# Design review: an antibody Fv against an Actinomycetes acyl dehydratase

Target acyl dehydratase: MRVFTSPDQLEDAVGADLGASDWLPITQERIDRFADATDDHQWIHVDPERAKAGPFGAPIAHGYLTAALLPALMRQIYRVEARMAVNYGLNKLRFPAPVRVGSSVRAVVRLVEVTKVADAVQVVSTATVEIRGETKPAVVAEVVGRFYL

Starting Fv, with heavy chain (HC) and light chain (LC) each numbered sequentially: VH: EVQLQESGPSLVKPSQTLSLTCSVTGDSITNSYASWIRKFPGNKLEYMGYIEAGGDTNYHPSLKSRISITRDTSKNQYYLQLNSVTTEDTATYYCARDNGEYWGQGTSVTVSS VL: DIVLTQSPATLSVTPGDSVSLSCRASQSVDVFLHWYQQKSHESPRLLIKYAVLRFSGIPSRFSGSGSGTDFTLSINSVETEDFGMYFCQQFYSGPFTFGGGTKLEIK

All structures and binding effects here are computed predictions, not experimental measurements.

## 1. LC R54N

LC Arg54, in CDR-L2, only grazes target Gly15 and Asp17. Set against the parent, here the starting design, the R54N variant is a weaker predicted binder and is dropped.

Asn54 keeps just a faint contact with Asp17, and HC Glu52 stops packing on target Thr135. Removing a positive charge near an aspartate may cost some attraction.

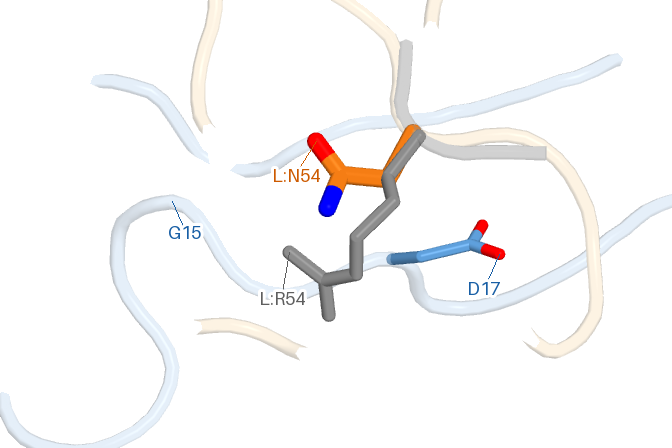
LC R54N with target Gly15 and Asp17, showing the old side chain in gray, the new one in orange and target residues in blue. Only one of the repeated predictions is pictured each time, with dashes for its possible hydrogen bonds; the description keeps to bonds found in a majority of the models.

## 2. LC D30E and F91Y

LC Asp30 in CDR-L1 forms a salt bridge with target Lys92, while LC Phe91 in CDR-L3 brushes target Thr135 and Lys136. The predicted binding call for the pair is a large loss.

No reliable pose emerges. A longer acid could misplace the salt bridge, or the added hydroxyl could fit poorly, but this candidate cannot separate the two.

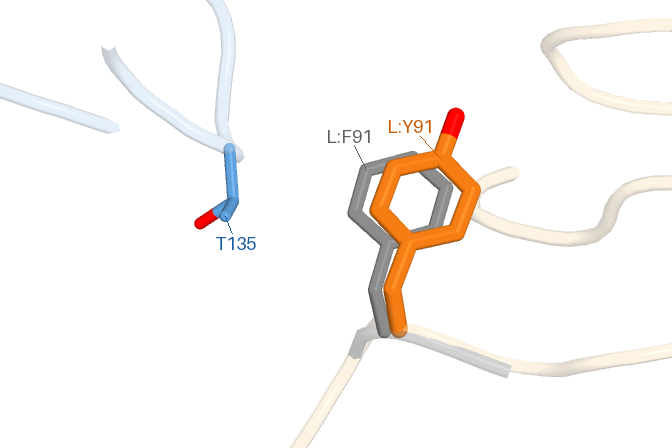
LC F91Y with target Thr135.

## 3. LC L53F

LC Leu53 in CDR-L2 rests against Val108 and Arg110 on a target strand. L53F is predicted to leave the Fv about as good a binder, so the parent stays.

Phe53 keeps those contacts and also reaches target Val109 and Thr126. The surface apparently has room for a ring without rewarding it.

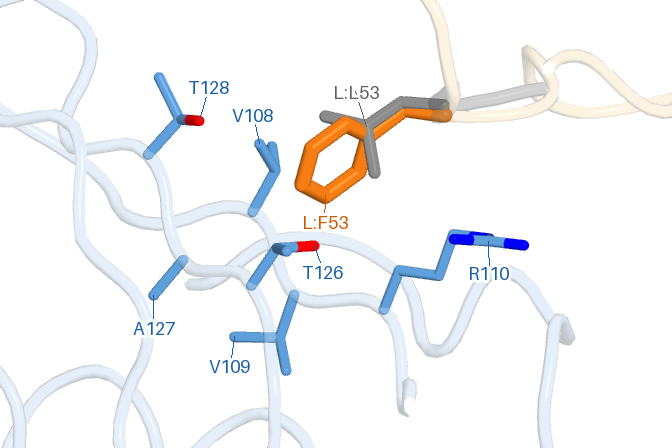
LC L53F with target Val108, Val109, Arg110 and Thr126.

## 4. HC G54R

HC Gly54 in CDR-H2 has no consistent contact with the target. In the G54R variant, the modelled interaction is strengthened, and this candidate becomes the parent.

Arg54 packs against Arg100 in a target loop. Although their charges match, arginines can stack their flat guanidinium groups, and the added packing may outweigh the repulsion.

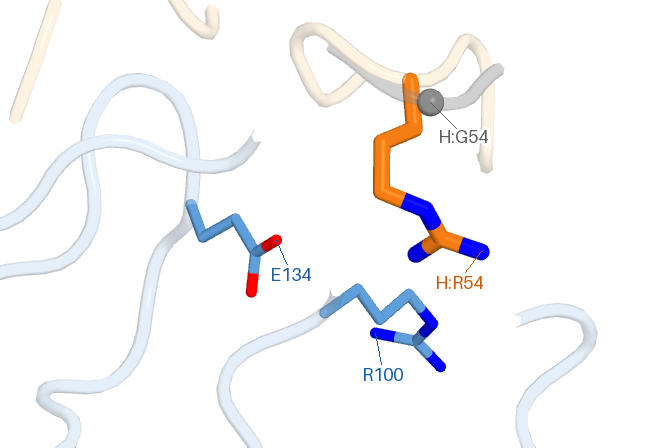
HC G54R with target Arg100 and Glu134.

## 5. LC L53F

In the parent carrying HC G54R, LC Leu53 packs only on target Arg110. Changing it to phenylalanine does not appreciably alter predicted affinity, and leucine is retained.

The ring again covers target Val108, Val109, Arg110 and Thr126. The same result in both backgrounds suggests that broader coverage here adds little.

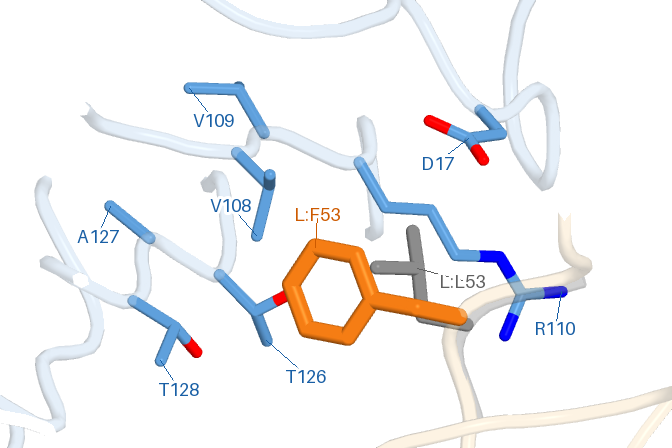
LC L53F with target Val108, Val109, Arg110 and Thr126.

## 6. LC V52W

LC Val52 in CDR-L2 uses its backbone to hydrogen-bond with target Arg110. Compared with the parent, the V52W variant is expected to bind more weakly and is set aside.

Trp52 packs on target Arg110 and Thr126, but the hydrogen bond disappears, as does the packing of LC Val31 on target Val140. The bulky indole probably shifts the light chain out of its close fit.

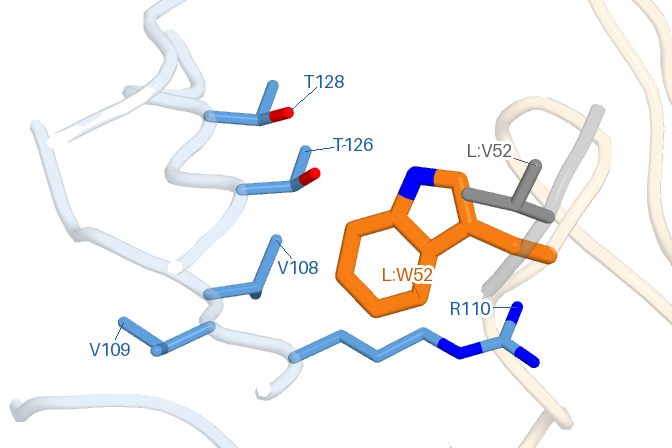
LC V52W with target Arg110, Thr126 and nearby strand residues.

## 7. LC D30K

This mutation reverses the charge of LC Asp30, the salt-bridge partner of target Lys92. The computed call for D30K is a large loss of binding.

The complex has no dependable pose, but repulsion between the lysines is a likely cause. Together with candidate 2, this suggests that both the charge and the short reach of aspartate may matter.

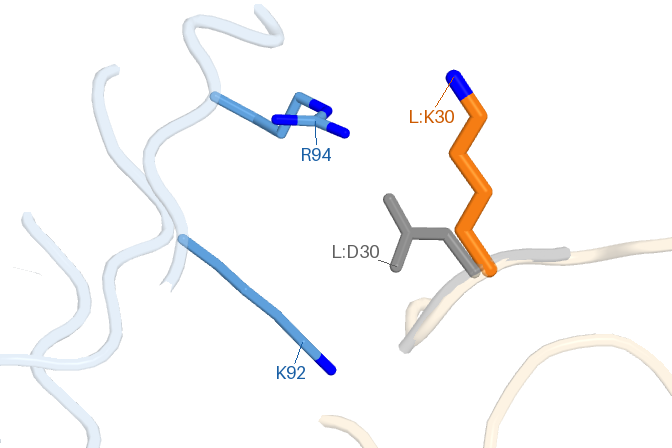
LC D30K with target Lys92 and Arg94.

## 8. HC S32L and N99Y

HC Ser32 in CDR-H1 lightly touches target Gly133, and HC Asn99 in CDR-H3 skims target Glu130 and Thr135. Together, S32L and N99Y leave the Fv a far weaker predicted binder.

No trustworthy pose is available to inspect. Both mutations enlarge small polar residues beside the same target loop, so crowding is plausible, though neither can be blamed individually.

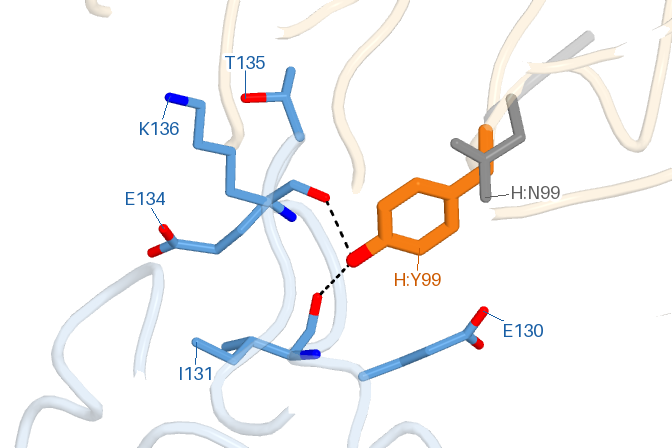
HC N99Y with target Glu130, Glu134, Thr135 and their neighbors.

## 9. LC S56T and S93H

LC Ser56 in CDR-L2 has a marginal contact with target Asp17, as does LC Ser93 in CDR-L3 with target Lys136. With both mutations, the predicted interaction is essentially preserved, and the parent is kept.

Thr56 still grazes Asp17, while His93 finds no lasting partner. Both positions seem peripheral enough to tolerate these substitutions.

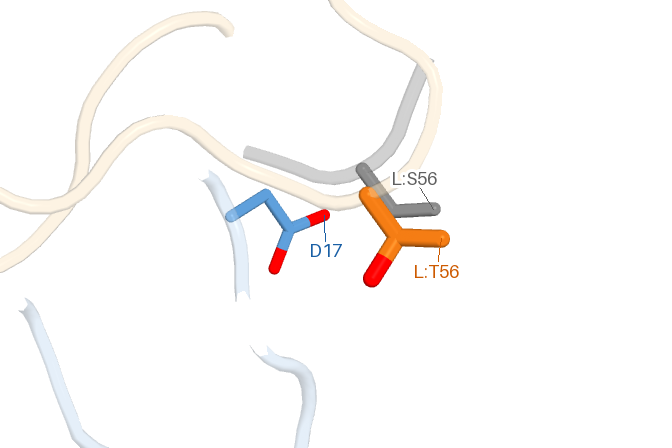
LC S56T with target Asp17.

## 10. HC S32Y

HC Ser32, in slight contact with target Gly133, is now mutated on its own. S32Y decreases the Fv's predicted affinity and is not carried forward.

Tyr32 touches Gly133 no more firmly, and LC Arg54 now lies near the like-charged target Arg110. The local contacts do not explain the loss, though a large ring might disturb CDR-H1.

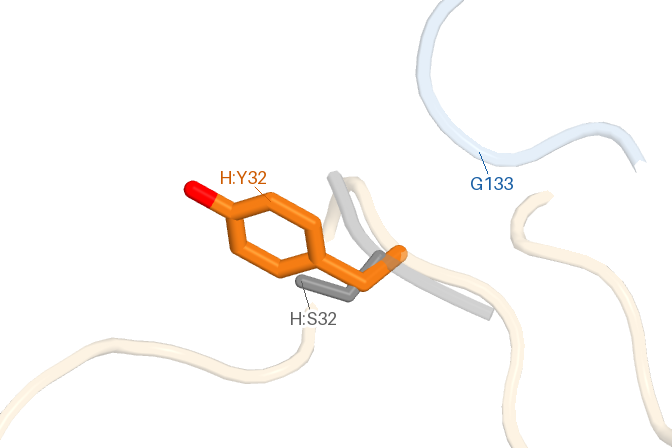
HC S32Y with target Gly133.

## 11. LC F32L

LC Phe32 in CDR-L1 lies on a nonpolar target patch formed by Pro96, Pro137 and Val140. The F32L variant is a stronger predicted binder than the parent and replaces it.

Leu32 keeps the prolines but loses Val140, and HC Glu101 is no longer close to the like-charged target Glu130. A smaller hydrophobe may let the chains settle more comfortably, but the contacts give no firm explanation.

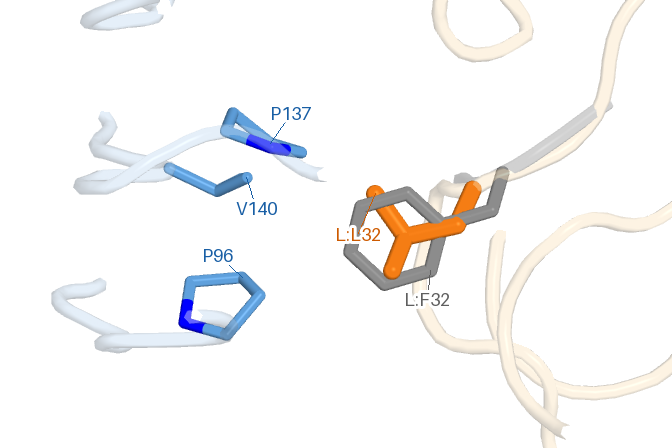
LC F32L with target Pro96, Pro137 and Val140.

## 12. LC F91L and S93R

In CDR-L3, LC Phe91 brushes target Thr135, Lys136 and Pro137, and LC Ser93 just reaches Lys136. The predicted call for F91L with S93R is a large loss of binding.

The pose is too uncertain to read. Losing the ring could unsettle CDR-L3, and the arginine could repel target Lys136; either or both may be responsible.

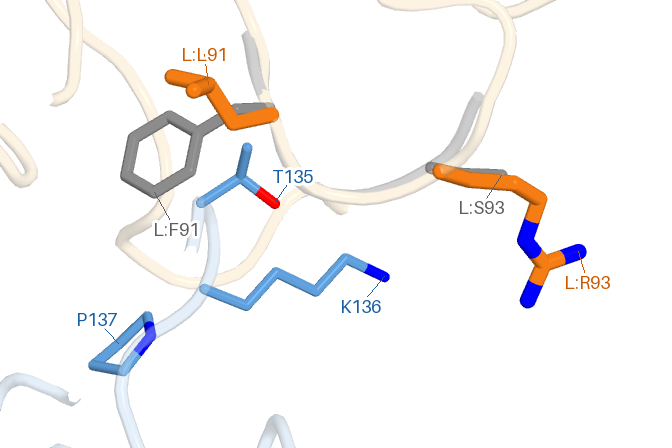
LC F91L and S93R with target Thr135, Lys136 and Pro137.

## 13. HC Y33N and E52L

HC Tyr33 in CDR-H1 packs along target Gly133, Glu134 and Thr135. HC Glu52 in CDR-H2 packs on Glu134 and Thr135 and hydrogen-bonds to the threonine's backbone and side chain, but puts its charge next to that of Glu134. The mutations together leave the Fv a stronger predicted binder, and both enter the parent.

Asn33 packs on Gly133 and hydrogen-bonds to the Glu134 backbone. Leu52 packs on Glu134 and gives up the bonds to Thr135. HC Arg54 gains a salt bridge with Glu134, and HC Asn99 bonds to that residue's backbone, although HC Glu101 is again near target Glu130.

Removing an acid and a bulky ring probably lets Glu134 settle among better partners. The credit belongs to the pair, since neither mutation is tested alone.

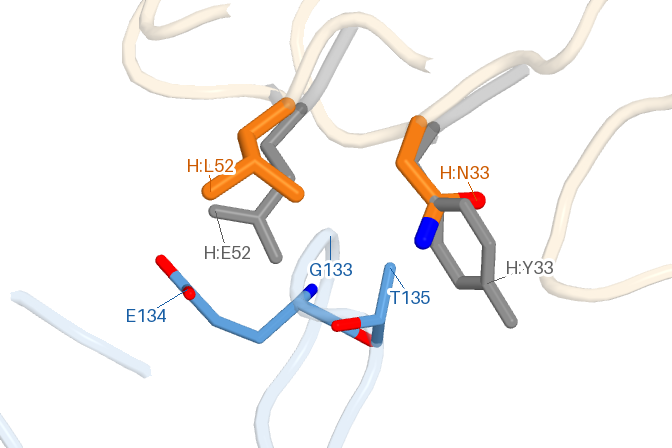
HC E52L and Y33N with target Gly133, Glu134 and Thr135.

## 14. LC Y50R

LC Tyr50 in CDR-L2 packs on target Thr128, Glu130 and Pro137 and hydrogen-bonds to Glu130. In the Y50R variant, the computed interaction is weakened, so tyrosine stays.

Arg50 forms a salt bridge with Glu130 and both packs on and hydrogen-bonds to Thr128, while HC Glu101 is no longer near Glu130. Packing on Glu130 and Pro137 is lost, however. The ring's fit seems worth more than another charge pair, perhaps because LC Lys49 already pairs with Glu130.

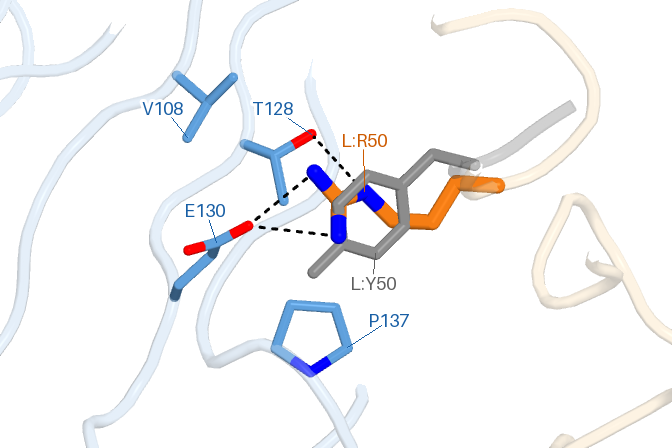
LC Y50R with target Thr128, Glu130 and Pro137.

## 15. LC F91Y

LC Phe91, lightly touching target Thr135, Lys136 and Pro137, now gains a hydroxyl with no accompanying mutation. F91Y lowers predicted affinity and is discarded.

Tyr91 loses the faint Pro137 contact, while HC Asn99 gains a hydrogen bond to the target Thr135 backbone. These shifts do not clearly account for the result, though the hydroxyl may be hard to accommodate. The loss is smaller than in candidate 2, hinting that D30E contributed there, but the parents differ.

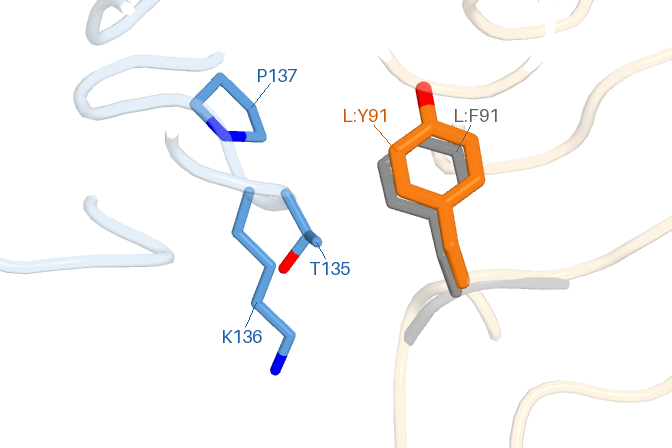
LC F91Y with target Thr135, Lys136 and Pro137.

## 16. HC Y50F

HC Tyr50 in CDR-H2 packs against target Thr135. The Y50F variant is predicted to be roughly equivalent to the parent as a binder and is not adopted.

Phe50 keeps the packing, and HC Glu101 gains a salt bridge with target Arg106 without evident benefit. The ring appears sufficient here, with the hydroxyl dispensable.

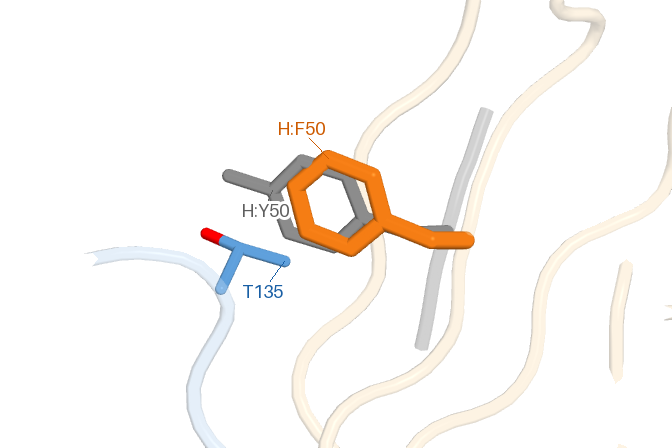
HC Y50F with target Thr135.

## 17. LC L32F and V52T

In this parent, LC Leu32 packs only on target Pro137, while LC Val52 packs on target Arg110 and bonds to it through the LC backbone. The predicted binding call for L32F with V52T is no real change, and the parent stands.

Phe32 again spans target Pro96, Pro137 and Val140. Thr52 keeps the backbone bond but loses the packing, and LC Leu53 picks up target Asp17. The mutations may offset each other, or leucine's earlier advantage may depend on the background.

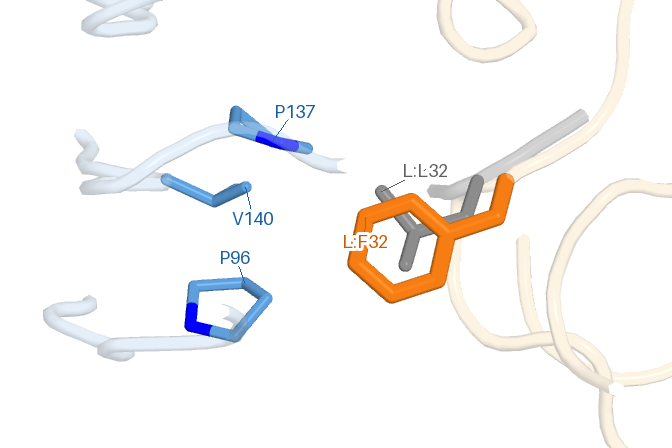
LC L32F with target Pro96, Pro137 and Val140.

## The best design

Candidate 13 is the best overall, carrying HC Y33N, E52L and G54R with LC F32L. It is predicted to bind far better than the starting Fv, and its interface is modelled with confidence.

Final sequence: VH: EVQLQESGPSLVKPSQTLSLTCSVTGDSITNSNASWIRKFPGNKLEYMGYILARGDTNYHPSLKSRISITRDTSKNQYYLQLNSVTTEDTATYYCARDNGEYWGQGTSVTVSS VL: DIVLTQSPATLSVTPGDSVSLSCRASQSVDVLLHWYQQKSHESPRLLIKYAVLRFSGIPSRFSGSGSGTDFTLSINSVETEDFGMYFCQQFYSGPFTFGGGTKLEIK

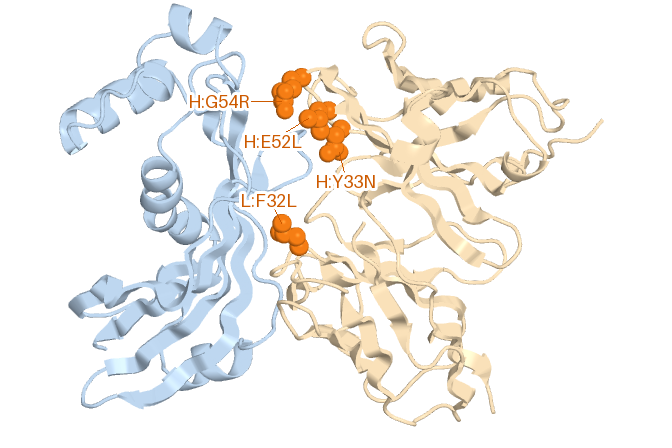
The final complex, with the target in pale blue, the binder in pale orange and the side chains that differ from the start as orange spheres.

## What this target wants

The predictions favor close polar recognition of the target loop from Arg132 to Pro137. HC Asn31 and Ala53 bond backbone to backbone with Gly133, HC Asn33 and Asn99 bond to the Glu134 backbone, and LC Tyr92 uses its backbone to hold Lys136. Around target Glu134, the preferred combination is a small amide at HC 33, a neutral hydrophobe at HC 52 and arginine at HC 54, which also packs on target Arg100. Target Thr135 is met by rings at HC 50, where tyrosine and phenylalanine both serve, and at LC 96.

Along the target strands, the predictions favor aspartate at LC 30 for Lys92 and tyrosine at LC 50 beside Glu130, whose charge LC Lys49 balances. LC 52 suits a compact side chain that preserves the backbone bond to target Arg110. LC 32 takes a hydrophobe against target Pro137, with leucine preferred in the only isolated comparison. LC 53 accepts leucine or phenylalanine, and LC Arg54 and Phe91 are best kept despite their faint contacts.

The predictions argue against a positive charge at LC 30, arginine at LC 50 and large rings at HC 32 or LC 52. Enlarging HC 32 and 99 together also fares badly, as does pairing LC F91L with S93R. Extra packing or a new salt bridge does not by itself improve predicted binding, so additions should preserve the backbone hydrogen bonds and ring contacts already in place.